# Substitutions in a minibinder against a PqqD family protein

The target is a PqqD family protein from Sphingobacterium.

Target sequence: MKLRGDLQLRKLGDDHILVFPGQDQLDVSKVYTFNETAVQIWLELQGKEFNVESVTAVLLDYYEVEEIEAEKDAAKLVKQFEKQGFLI

Starting binder sequence: NNSPNVKRRDFIFIVDFPPPRNERGVEIAIPILKKALIEQLRKPGTLSPKSLAQLEEILEIVRGRLLRALQ

All structures and outcomes here are computed predictions, with no experimental confirmation.

## Round 1

Compare the D10->W + R65->M variant with the starting binder: which is predicted to bind more tightly?

Result: The variant, which becomes the working design. In the binder's loop, D10 only grazes target N35 and K76, whereas W10 lies against T37, A38, I41, D73, K76 and L77. In the binder's second helix, M65 still meets target F20 but lacks arginine's hydrogen bond to the K30 backbone. Burying the large ring plausibly helps, though either substitution could contribute.

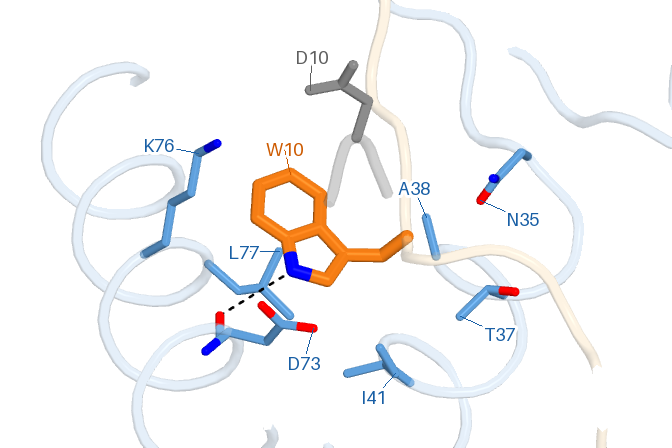
D10->W with the old binder laid onto the new pose, the old side chain gray, the new one orange, and target residues including T37, D73 and L77 blue. These views use one predicted model apiece and draw its polar contacts as dashes; the discussion ignores those that don't recur across predictions.

## Round 2

Does W10->E + M65->R improve predicted binding?

Result: No, it makes it worse, so W10 and M65 stay. Binder E10 trades the ring's broad contact for a backbone hydrogen bond to target N35, and binder R9 loses its salt bridge to target D73. Either residue at binder position 65 touches target F20. Losing the ring is a likely cause, but is not tested alone.

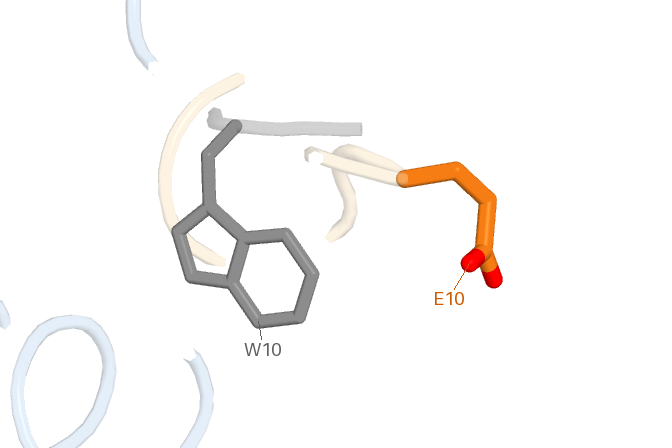
W10->E with the old binder laid onto the new pose and no target residue near enough to draw.

## Round 3

What happens to modelled binding if we go with K7->Y + M65->R?

Result: It is roughly unchanged, and neither substitution is kept. Binder K7 only brushes target T37, while Y7 reaches T37, L59, Y63 and V65 and hydrogen bonds to D73. Binder R65 bonds to the target's K30 backbone. The added contacts bring no net gain, so the substitutions may offset each other.

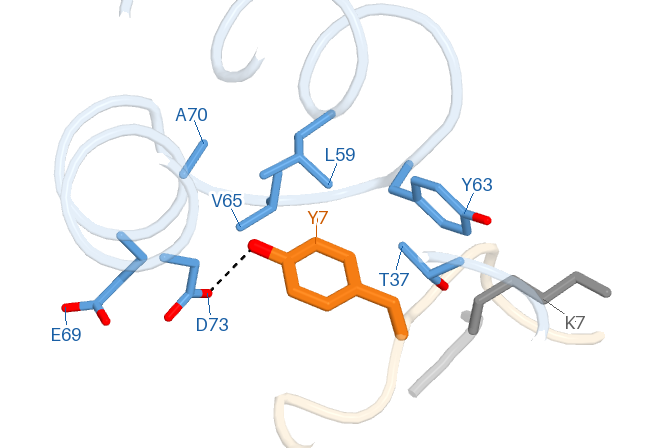
K7->Y with target residues including L59, Y63, V65 and D73.

## Round 4

For predicted binding, is R9->K + L41->H an upgrade or a downgrade?

Result: A large downgrade, and the pair is dropped. In the working design, loop residue R9 forms a salt bridge with target D73, and L41 in the first helix rests against target L12. The variant cannot be placed reliably on the target, so its contacts are unknown. A polar histidine may suit that leucine poorly, or lysine may be a poor stand-in for arginine.

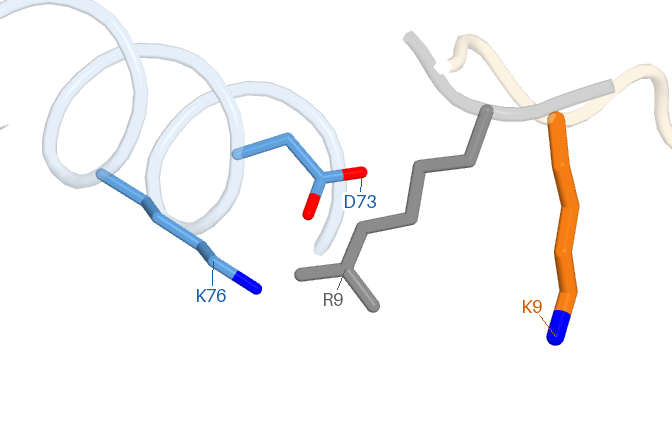
R9->K with target D73 and K76.

## Round 5

What is the predicted effect of F13->I on complex formation?

Result: Essentially none, and F13 stays. Both residues pair the binder's strand with target T33 through backbone hydrogen bonding, which probably explains why the ring is dispensable.

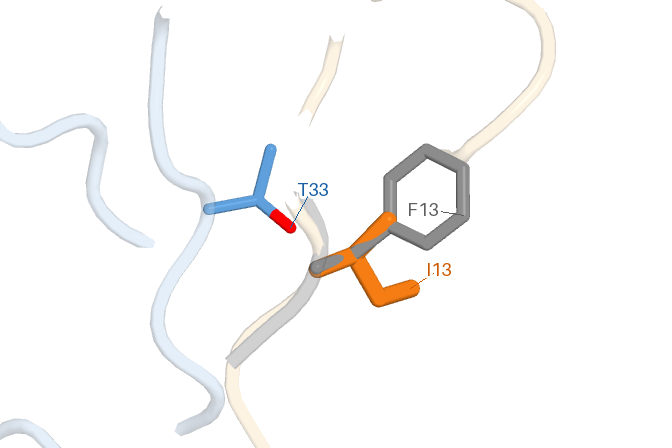
F13->I with target T33.

## Round 6

Compare F11->L + F17->L with the working design: which is expected to bind more tightly?

Result: Neither; they look equivalent, and the working design stands. Binder L11 keeps the backbone pairing with target N35 while its side chain meets T37 and L77. Binder L17 likewise stays paired with target S29 and also touches V31. Both loop positions seem to rely mainly on their backbones.

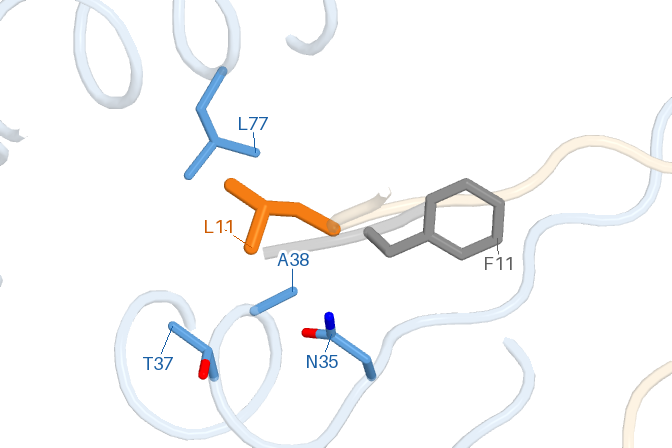
F11->L with target N35, T37, A38 and L77.

## Round 7

Does F11->M + N22->S improve computed binding?

Result: No, it is roughly neutral, and neither is carried forward. Binder M11 reproduces phenylalanine's contacts with target N35. Binder position 22, in a loop, makes no lasting contact with the target as either residue.

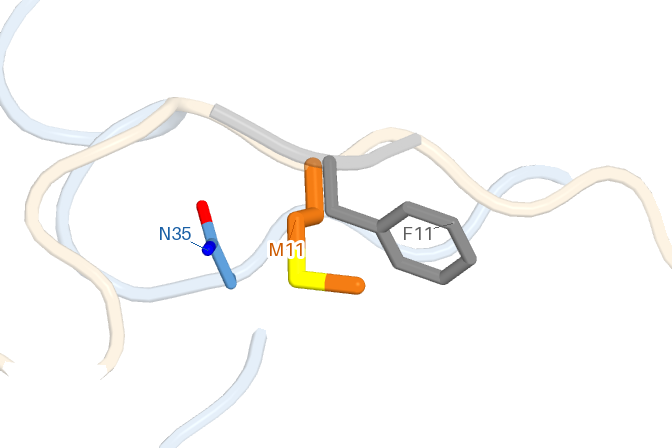
F11->M with target N35.

## Round 8

What happens to predicted binding with Q40->R + P44->R?

Result: It improves, and both join the working design. In the binder's first helix, Q40 hardly reaches target D15 and T33, and P44 has no stable partner. Both arginines form salt bridges with target D15, and binder T46 comes to rest against target D14. Positive charge appears to suit this acidic patch, though each arginine's share is unknown.

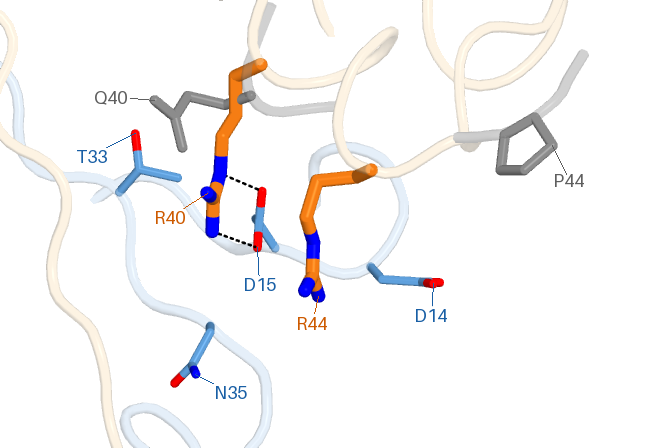
Q40->R + P44->R with target D14, D15, T33 and N35.

## Round 9

Is K7->Y alone an upgrade or a downgrade for modelled binding?

Result: An upgrade, and it is kept. Binder K7 has no consistent contact here. Y7 settles against target T37, L59, Y63 and V65 and hydrogen bonds to D73. Tyrosine seems well matched, offering a ring to the nonpolar side chains and a hydroxyl to the acid. This suggests that M65->R masks the benefit in round 3, although the working design has also changed since then.

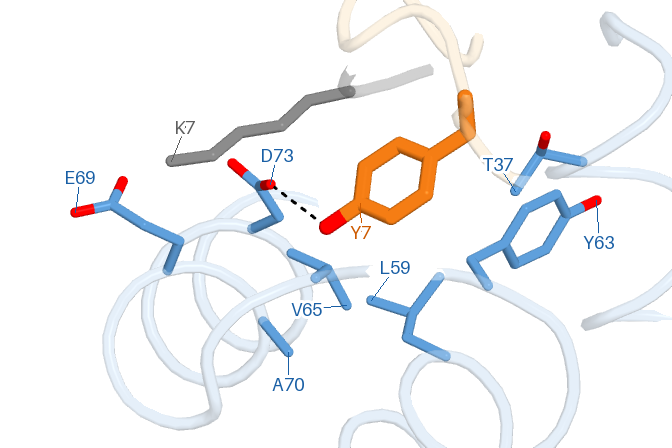
K7->Y with the old binder laid onto the new pose, among target residues including L59, Y63, V65 and D73.

## Round 10

How is Q54->M + R68->L predicted to affect complex formation?

Result: Complex formation is predicted to be disfavoured, so Q54 and R68 stay. From the binder's second helix, they hydrogen bond to the target backbone at G13 and P21, respectively. M54 only skims target K11 and L12, and L68 has no steady contact. The nonpolar side chains cannot replace those bonds, a likely cost that cannot be assigned to either position alone.

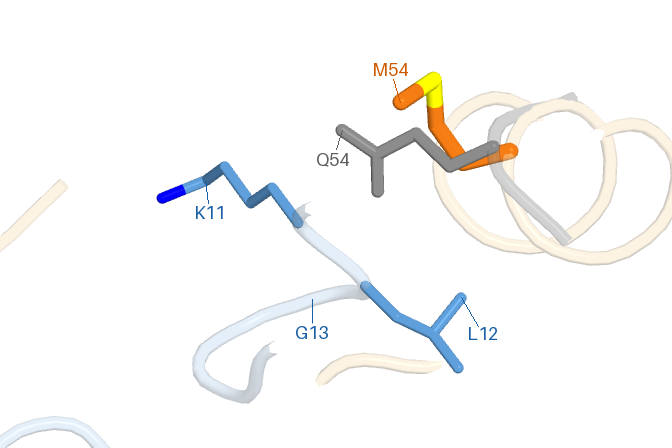
Q54->M with target K11, L12 and G13.

## Round 11

Compare L33->I with the working design: which is predicted to bind more tightly?

Result: The variant, so I33 is carried forward. Both isomers touch target V31 from the binder's first helix. Elsewhere, binder R8 gains a backbone hydrogen bond to target T37, while binder W10 loses one to target N35. The contacts do not clearly explain the gain.

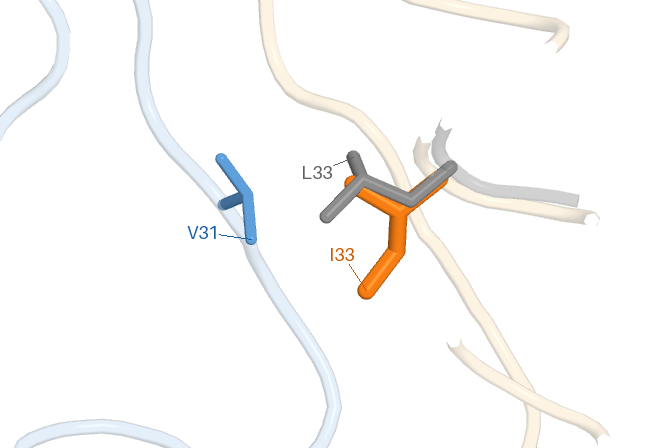
L33->I with target V31.

## Round 12

Does D16->L + R40->E improve expected binding?

Result: No, it makes it worse, and both are discarded. On the binder's strand, L16 still touches target K30 but loses aspartate's salt bridge to it. Binder E40 puts a negative charge beside target D15, where arginine forms a salt bridge. Poorer charge matching at either or both sites probably accounts for the loss.

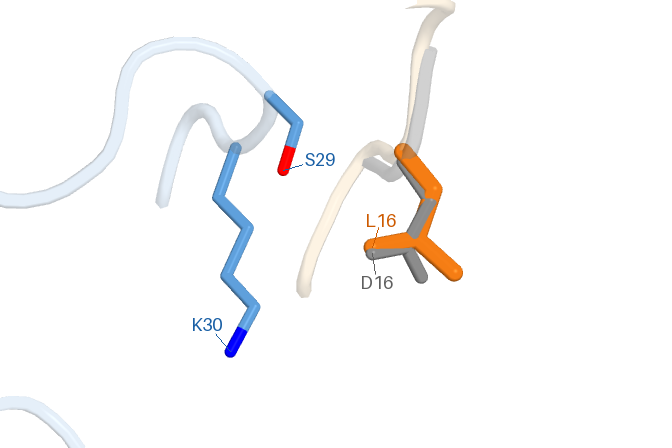
D16->L with target S29 and K30.

## Round 13

What happens to computed binding if we go with I61->K?

Result: Very little, and I61 stays. In the binder's second helix, I61 lies against target R10 and V19. K61 loses V19 and brings a like charge near R10. Its flexible side chain may let it ease the repulsion.

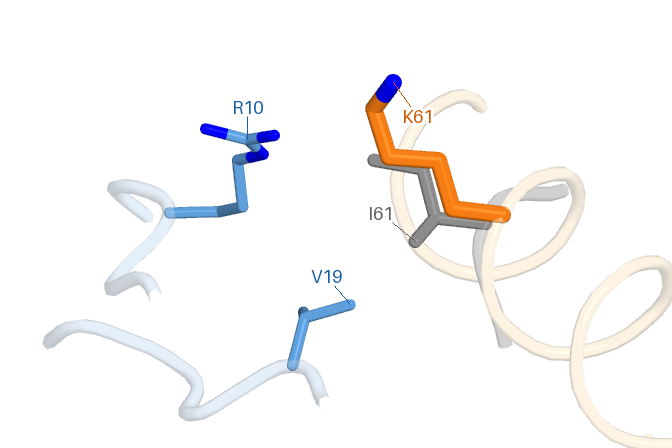
I61->K with target R10 and V19.

## Round 14

For predicted binding, is V6->F + V15->L an upgrade or a downgrade?

Result: Neither; it is a sideways move and is not kept. Binder loop position 6 only grazes target Y63, even with a ring. Binder strand position 15 keeps its backbone pairing with target V31. The extra bulk seems to find little to engage.

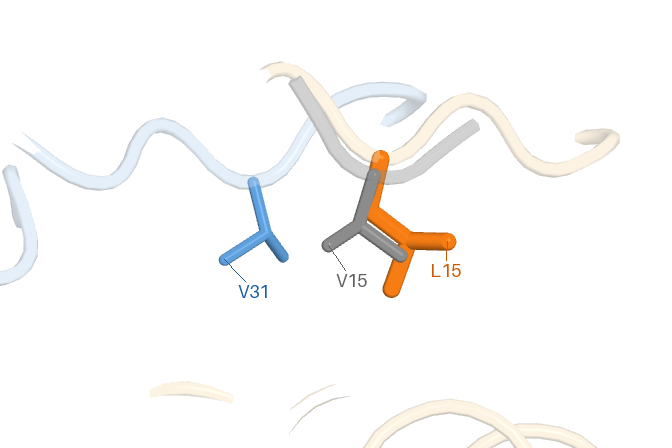
V15->L with target V31.

## Round 15

What is the predicted outcome of F11->L + I61->W for complex formation?

Result: It is about the same, and the working design stands. Binder L11 again keeps its backbone pairing with target N35. Binder W61 retains target V19 and exchanges R10 for F20, while binder M65 loses touch with target V19. Contact appears to be redistributed with little net change.

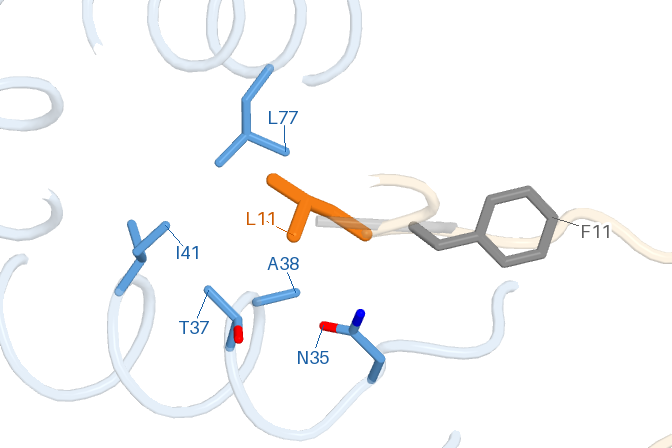
F11->L with target N35, T37, A38, I41 and L77.

## Round 16

Compare A69->L with the working design: which is modelled to bind more tightly?

Result: Neither, so A69 stays. Near the end of the binder's second helix, alanine touches target Q25, while leucine meets Q23 and V28 instead. Swapping one peripheral contact for another apparently offers no advantage.

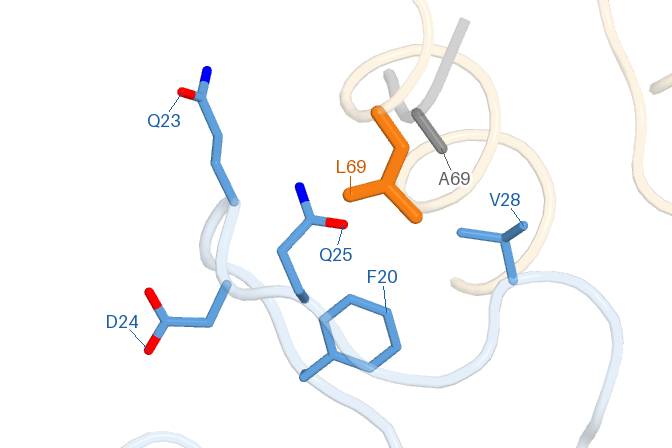
A69->L with target residues including Q23, Q25 and V28.

## Round 17

Does N5->W + F11->L improve predicted binding?

Result: No, it is roughly neutral, and neither is adopted. In the binder's loop, W5 gives up asparagine's contacts with target Y62 and Y63 but leans on E64 and keeps the backbone pairing with it. Binder L11 stays paired with target N35. The preserved backbone bonds may explain the tolerance.

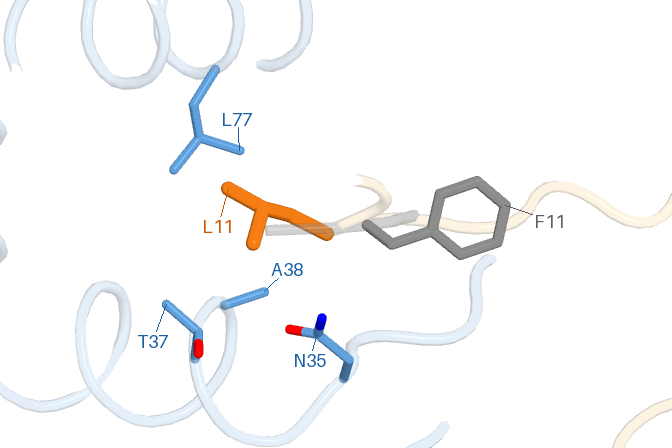
F11->L with target N35, T37, A38 and L77.

## The overall best design

The best design is the round 11 variant, carrying K7->Y + D10->W + L33->I + Q40->R + P44->R + R65->M. It is predicted to bind far better than the start, with a confidently modelled interface.

Final sequence: NNSPNVYRRWFIFIVDFPPPRNERGVEIAIPIIKKALIERLRKRGTLSPKSLAQLEEILEIVRGMLLRALQ

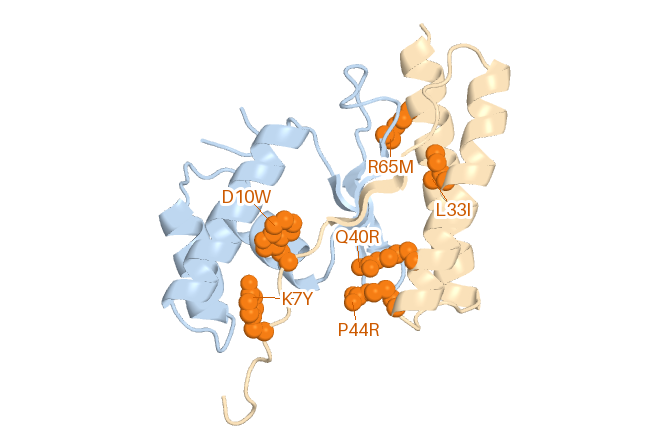
The final complex, with the target pale blue, the binder pale orange and side chains that differ from the start as orange spheres.

## What this target wants from a binder

The predictions favour a binder whose backbone at positions 11, 13, 15 and 17 pairs with target N35, T33, V31 and S29. The hydrophobic replacements tried there are tolerated. In the preceding loop, they favour tyrosine at 7, against target L59, Y63, V65 and D73, and probably tryptophan at 10, against target T37, K76 and L77.

On the helices, the favoured designs have isoleucine at 33 beside target V31, arginines at 40 and 44 facing target D15, and methionine at 65 against target F20. Binder position 61 accepts varied side chains, and extra bulk at 5, 6 or 69 brings no evident gain.

The predicted losses all come from paired substitutions, so individual blame is uncertain. Above all, they argue against R9->K + L41->H, which alters the partners of target D73 and L12. They also argue against acidic residues at binder positions 10 and 40, and against nonpolar replacements for binder D16, Q54 and R68, whose side chains make salt bridges or hydrogen bonds with the target.